# Mutating a nanobody against a stress-response A/B barrel protein

The target is a stress-response A/B barrel domain-containing protein from Microbotryomycetes, a class of fungi, and the sequence may cover just one domain. The site of interest lies on its helices.

Target sequence: MSTITHFVAFRYKATTSDAEQHLVGSSFLALQDQCEHPQRGGKYLTVTGGRNNSPEGFAKGFEHAWVVTFASEEDRAYYLDHDPAHLKFKELAGQHIEDLFVFDFEQGVF

Starting nanobody: DVQLVESGGGLVQPGGSLRLSCAASESISKYVYMAWYRQGPGEQRELVAVIFSDGDIDYADSVKGRFTISRDNAKNMVYLLMSNLRPEDTAVYYCNRYPPDPWGQGTQVTVSS

Backbone model:
Amino acid sequence: MSTITHFVAFRYKATTSDAEQHLVGSSFLALQDQCEHPQRGGKYLTVTGGRNNSPEGFAKGFEHAWVVTFASEEDRAYYLDHDPAHLKFKELAGQHIEDLFVFDFEQGVF
Amino acid sequence: DVQLVESGGGLVQPGGSLRLSCAASESISKYVYMAWYRQGPGEQRELVAVIFSDGDIDYADSVKGRFTISRDNAKNMVYLLMSNLRPEDTAVYYCNRYPPDPWGQGTQVTVSS
């Protein structure tokens, strides 16, 4: 099985309040429940994430991060390009973020 | 397919209080959040207060300690209790949810001596 990890971090605009950041962060977590697979039905991804609390100071200004897990490349492609819950989330997030970092991998593949 | 209707606005003197109401046409218990926004003359719409499905609440810094958001899931209502109102709180107030609806007409709050 080829689990895909999709890592996302946001850096918010200087004008984005703490309340707005929380609103975006909780909406990202909700994708786990709102995203439904068009063929299998039901949930097809997991989301975990939160606010940076690393004491090391290497976050480069990124404030929130999430890890999304897919069972396959097909599931990731549907999420990225077609899932209506994800598309709605991108509209919300786009109002508040200045920059993002995205990094995808398969466990142990270098 | 969801309509959110704002009410309770009006004219009030500085230091006064108002309670705004947001009525939903369906159950609100499944929304990620419900929120109040406001837009003053010539300004962009800004978030004022948000209540999340788990009960967490956030406020804009400008209203902390003066405004209280609450909800009644049985009545499908969200409220904004505004106390110690100031002229800068003058705005049209809107409620919305996530996933978002188109904006409604809002309710005007005017704080003037």

Residues are numbered sequentially along each chain, not by an antibody scheme. Every structure and outcome here is computed, not measured, and rests on how a prediction model rates the interface. Each step mutates the best design so far and is compared with it.

## Step 1: V32F and D58S

The starting nanobody has no reliable placement on the target, so its residues have no assignable contacts. V32F enlarges a CDR1 side chain, while D58S removes a negative charge from CDR2. The result is a poorer predicted binder. It too lacks a dependable pose, leaving no contacts to explain why.

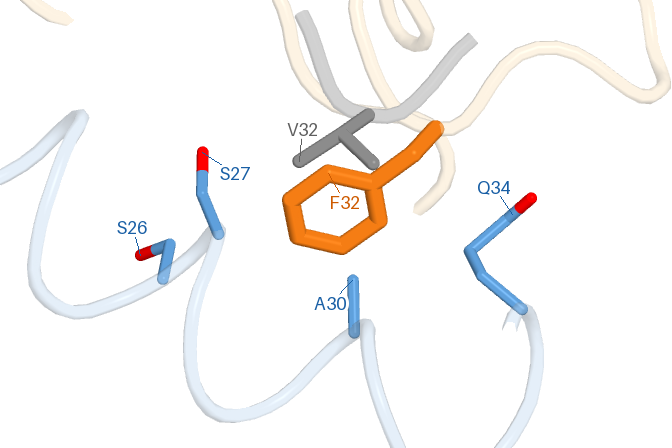
V32F near target Ser26, Ser27, Ala30 and Gln34, with the old side chain gray, the new one orange and target residues blue. The close-ups each come from a single predicted structure, whose polar contacts are dashed; the text follows the consensus of the predictions, so the two can differ.

## Step 2: Y98R and P99A

In CDR3, Y98R trades an aromatic ring for a positive charge, and P99A loosens the backbone. Together they make a poorer predicted binder. The placement stays uncertain, and neither mutation can be blamed individually.

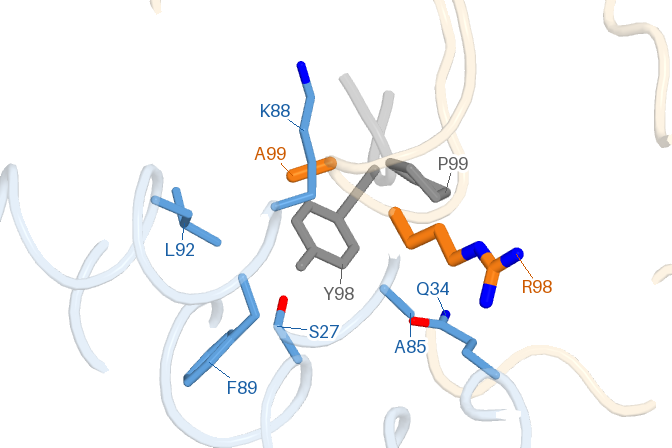
Y98R and P99A with target Ser27, Gln34, Lys88, Phe89 and Leu92.

## Step 3: Y59W

Y59W replaces a CDR2 tyrosine with the larger tryptophan. This variant is a poorer predicted binder, and the prediction still cannot settle where it sits.

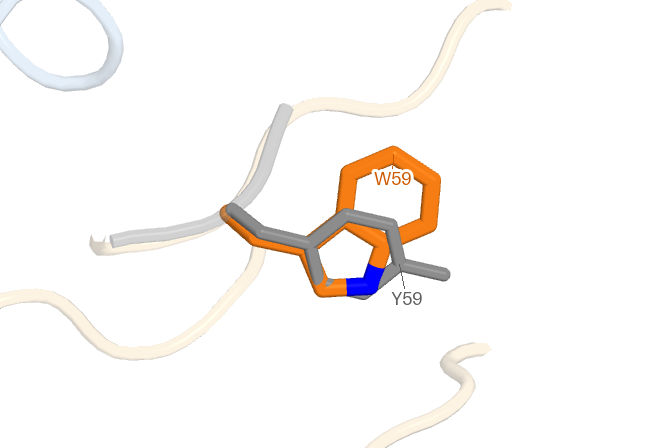
Y59W, with no target residue close enough to draw.

## Step 4: F52W and P99I

F52W enlarges a CDR2 ring, and P99I puts a branched hydrophobic side chain into CDR3. The pair yields a poorer predicted binder, with no trustworthy interface to interpret.

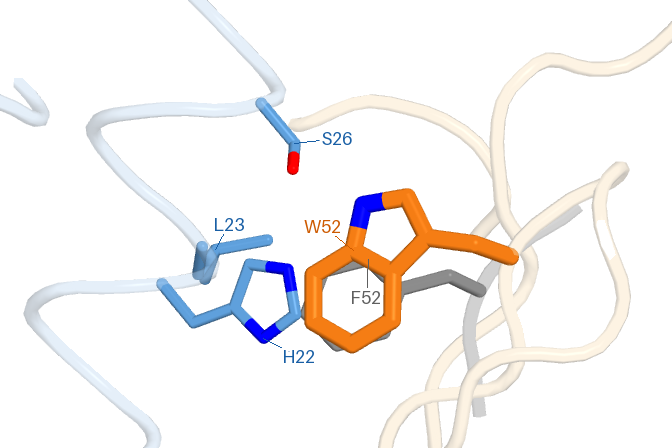
F52W beside target His22, Leu23 and Ser26.

## Step 5: D56E and D58S

Within CDR2, D56E lengthens one acidic side chain as D58S neutralizes another. The outcome is a poorer predicted binder whose position remains unresolved. The starting sequence is still the best design so far.

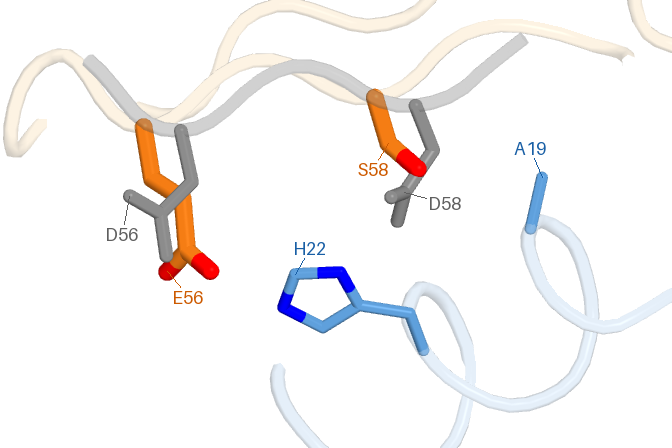
D56E and D58S with target Ala19 and His22.

## Step 6: Y98F

Y98F removes only the hydroxyl from a CDR3 tyrosine that has no assigned partners. The variant is a far better predicted binder and becomes the best design so far.

A credible pose now appears, with the nanobody's Phe98 nestled against target Ser27, Ala30, Leu31, Gln34, Phe89 and Leu92. Much of this patch is hydrophobic. A plain ring probably suits it because it covers that surface without burying a polar group away from water.

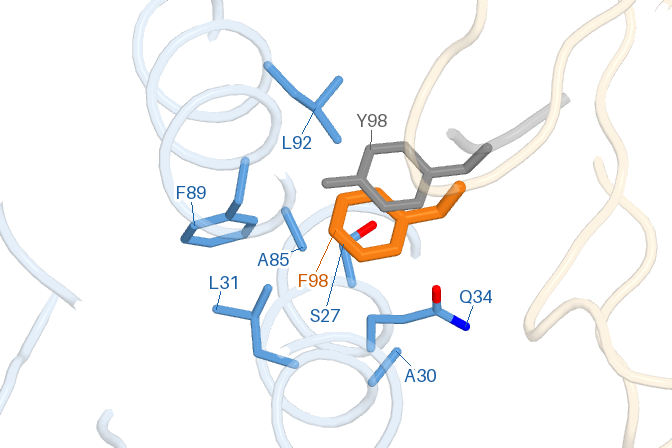
Y98F among target Ser27, Ala30, Leu31, Gln34, Phe89 and Leu92.

## Step 7: V32I and F52Y

The nanobody's Val32 touches target Ala30, and its Phe52 lies against target His22, Leu23 and Ser26. V32I adds a carbon to the first, and F52Y adds a hydroxyl to the second. This is a better predicted binder, and both mutations are carried forward.

Ile32 reaches target Ser26 as well as Ala30. Tyr52 keeps its packing against His22 and Ser26 and forms a hydrogen bond to the backbone of Leu23. Either change could help, and this step cannot separate them.

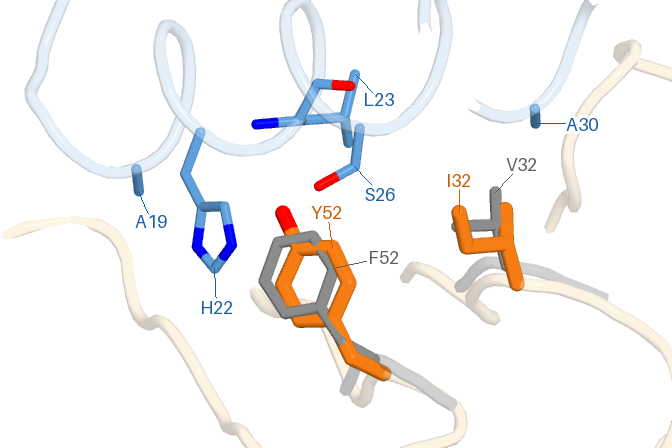
V32I and F52Y with target His22, Leu23, Ser26 and Ala30.

## Step 8: Y33L and F98L

Tyr33, in the nanobody's CDR1, rests on target Leu23 and hydrogen-bonds to Ser27, while Phe98 covers the hydrophobic patch. Y33L and F98L turn both rings into leucines. That produces a far poorer predicted binder.

Leu33 still touches target Leu23 but cannot make the hydrogen bond, and Leu98 retains only target Ser27. The nanobody's Pro100 also loses its packing and backbone hydrogen bond with target Lys88. The leucines seem too small to replace the rings, though each one's share of the loss is unknown.

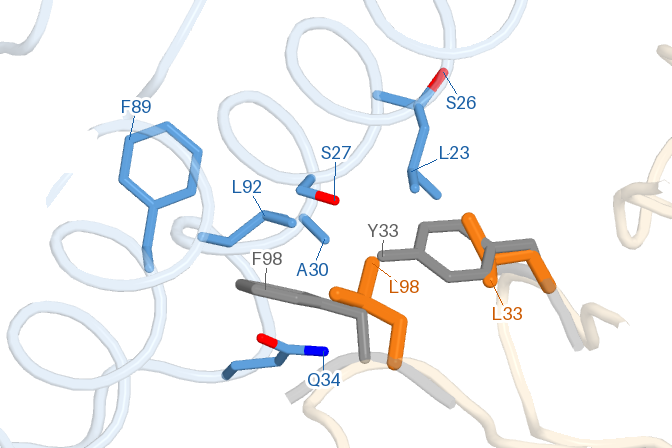
Y33L and F98L with target Leu23, Ser27, Ala30, Phe89 and Leu92.

## Step 9: V50I and P99F

The nanobody's Val50, in CDR2, contacts target Leu23, and its Pro99 contacts target Gln34. V50I and P99F add bulk at both places. The variant is a far poorer predicted binder and no longer docks convincingly. Crowding or a less rigid CDR3 could be responsible, but no reliable contacts are available to check.

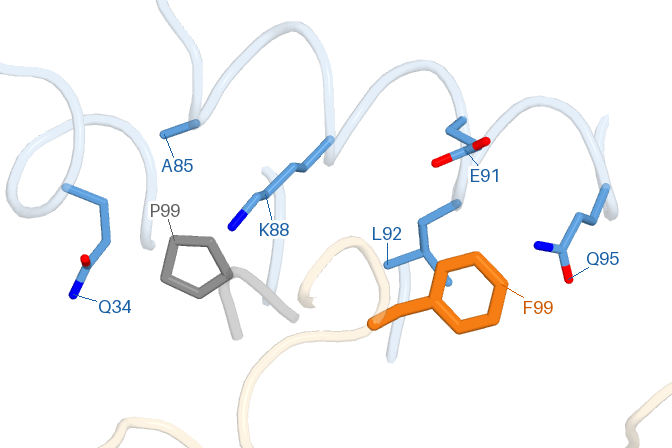
P99F laid onto the earlier design's pose, near target Gln34, Lys88, Glu91 and Leu92.

## Step 10: F98S

F98S replaces the nanobody ring that spans target Leu31, Phe89 and their neighbors with a small polar side chain. A far poorer predicted binder results.

Ser98 hydrogen-bonds to target Gln34 through both backbone and side chain, but the ring's packing is gone, as is the bond from the nanobody's Pro100 to target Lys88. The new polar contacts apparently cannot compensate for uncovering the patch.

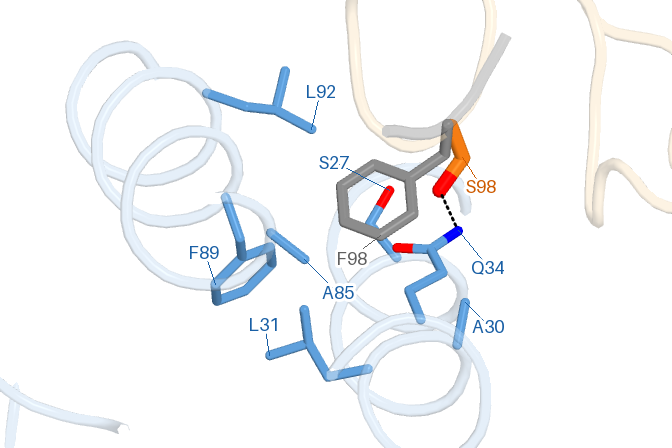
F98S facing target Ala30, Leu31, Gln34, Phe89 and Leu92.

## Step 11: Y52F

The nanobody's Tyr52 packs against target His22 and Ser26 and bonds to the Leu23 backbone. Y52F removes its hydroxyl while leaving Ile32 in place. The design is a far poorer predicted binder.

Phe52 touches target His22, Leu23 and Ser26, but has no way to form the hydrogen bond. This isolates one half of step 7: the hydroxyl matters in this background, probably through that bond. Any benefit from Ile32 remains unproven.

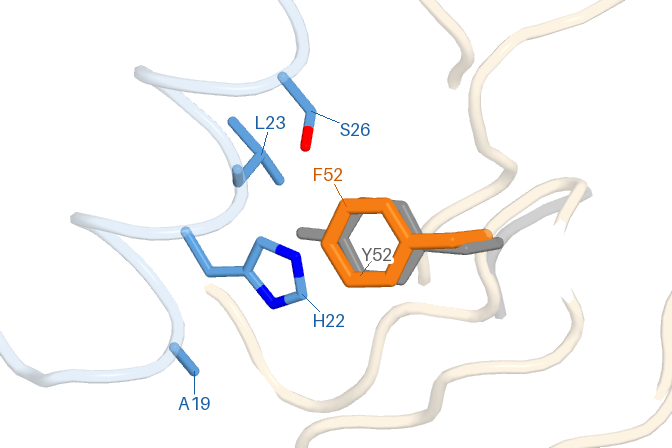
Y52F next to target Ala19, His22, Leu23 and Ser26.

## Step 12: D58L

The nanobody's Asp58 touches target Ala19 and hydrogen-bonds to His22. D58L substitutes a hydrophobic side chain of similar size. What emerges is a far poorer predicted binder.

Leu58 merely leans on target His22. The nanobody's Tyr52 gives up its bond to the target's Leu23 backbone for bonds to His22 and Ser26, and its framework residue Leu47 gains a backbone bond to target Glu20. These gains do not rescue the design, suggesting that the aspartate both binds His22 and helps preserve the surrounding geometry.

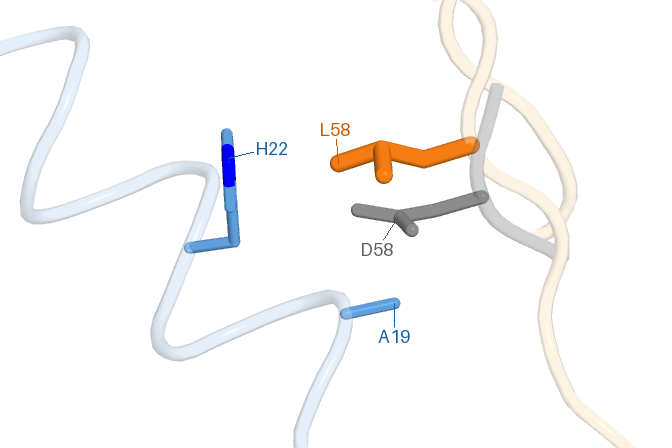
D58L with target Ala19 and His22.

## Step 13: V50P

V50P replaces the nanobody valine that touches target Leu23 with proline. The variant is about equally good as a predicted binder and is not carried forward.

Pro50 keeps the Leu23 contact, and the nanobody's Pro99 gains one with target Lys88. Both valine and proline are compact and nonpolar, which may be enough here.

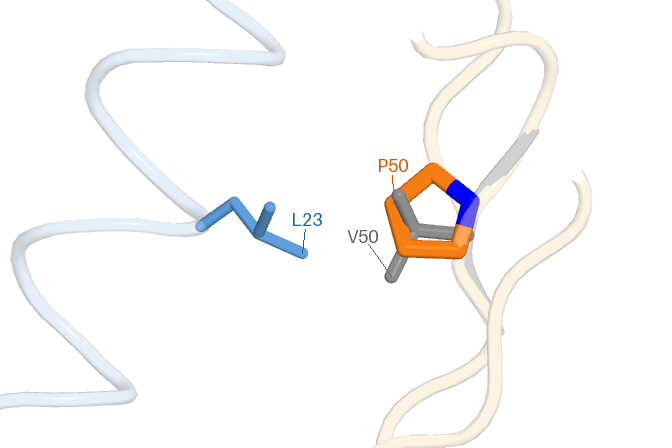
V50P beside target Leu23.

## Step 14: F98Y

F98Y restores the hydroxyl to the nanobody ring lying on the target's hydrophobic patch. This gives a far poorer predicted binder.

Tyr98 bonds to the backbone of target Ser27 and still touches Ser27, Ala30, Gln34 and Phe89, but it loses Leu31 and Leu92. The nanobody's Pro100 also stops packing against target Lys88. As step 6 suggested, the hydroxyl seems to prevent the ring from seating fully, even when it finds a partner.

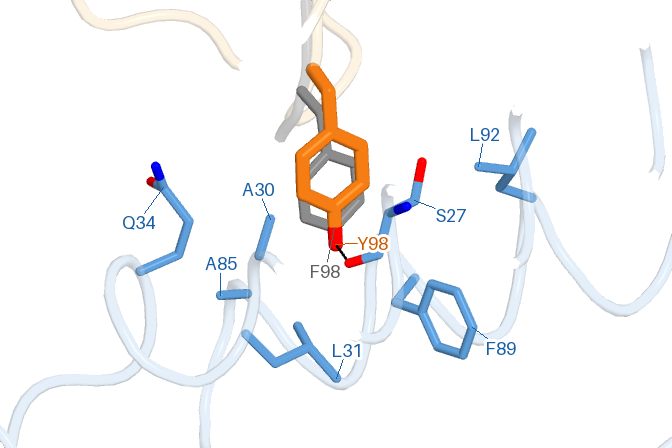
F98Y among target Ser27, Ala30, Leu31, Gln34, Phe89 and Leu92.

## Step 15: Y52Q

Y52Q exchanges the nanobody tyrosine at target His22, Leu23 and Ser26 for a flexible polar side chain. The variant is a far poorer predicted binder, and its placement becomes unreliable. Contacts cannot explain this, but hydrogen-bonding ability without a ring appears insufficient.

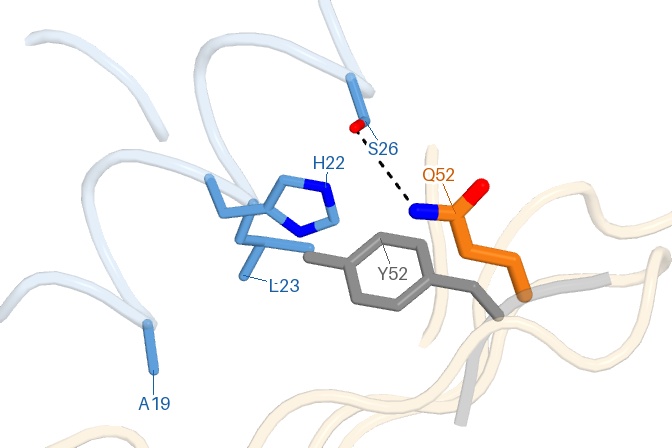
Y52Q with target Ala19, His22, Leu23 and Ser26.

## Step 16: Y52W

Y52W puts a larger ring system in place of the same tyrosine, whose hydrogen bond reaches the target's Leu23 backbone. It makes a far poorer predicted binder.

Trp52 packs against target His22, Leu23 and Ser26 without that bond. Elsewhere on the nanobody, Leu47 gains a backbone bond to target Glu20, while Asp58 loses target Ala19. Around target Lys88, the nanobody's Pro99 gains packing, Pro100 loses its hydrogen bond, and Arg97 brings a like charge close. The bulkier ring probably shifts the interface while failing to replace the hydroxyl.

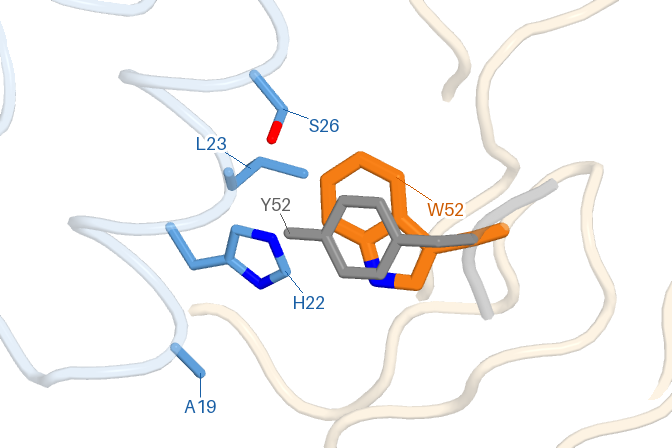
Y52W against target Ala19, His22, Leu23 and Ser26.

## The resulting design

The best design overall comes from step 7 and carries V32I, F52Y and Y98F. It is a far better predicted binder than the start, with a confidently modelled interface.

Final nanobody: DVQLVESGGGLVQPGGSLRLSCAASESISKYIYMAWYRQGPGEQRELVAVIYSDGDIDYADSVKGRFTISRDNAKNMVYLLMSNLRPEDTAVYYCNRFPPDPWGQGTQVTVSS

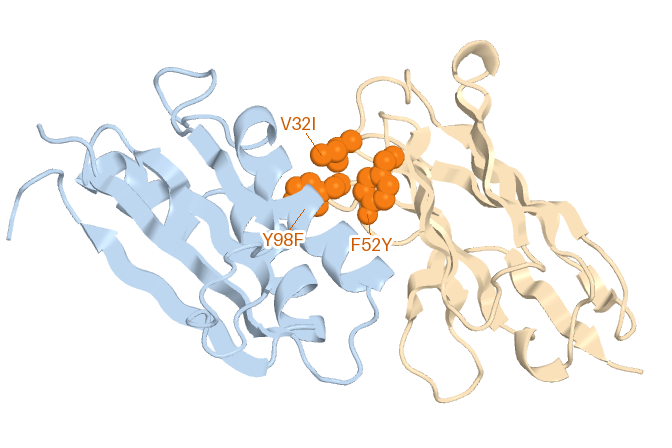
The final complex, with the target pale blue, the nanobody pale orange and the side chains that differ from the start as orange spheres.

## What this target wants from a binder

The predictions favor phenylalanine at nanobody position 98, covering the patch around target Ala30, Leu31, Phe89 and Leu92. At position 52 they favor tyrosine, which combines a ring against target His22 and Ser26 with a hydrogen bond to the Leu23 backbone. At position 58 they prefer aspartate, bonded to target His22, over leucine.

Nanobody position 50 tolerates a compact valine or proline against target Leu23. Ile32, Tyr33, Leu47, Pro99 and Pro100 complete the nanobody's modelled interface, though their individual contributions are not isolated.

The predictions argue against serine or tyrosine at nanobody position 98, and against phenylalanine, glutamine or tryptophan at 52. They also disfavor shrinking 33 and 98 together, or enlarging 50 and 99 together. A hydroxyl is favored at 52 and disfavored at 98, so a new hydrogen bond seems worthwhile only when the packing around it survives.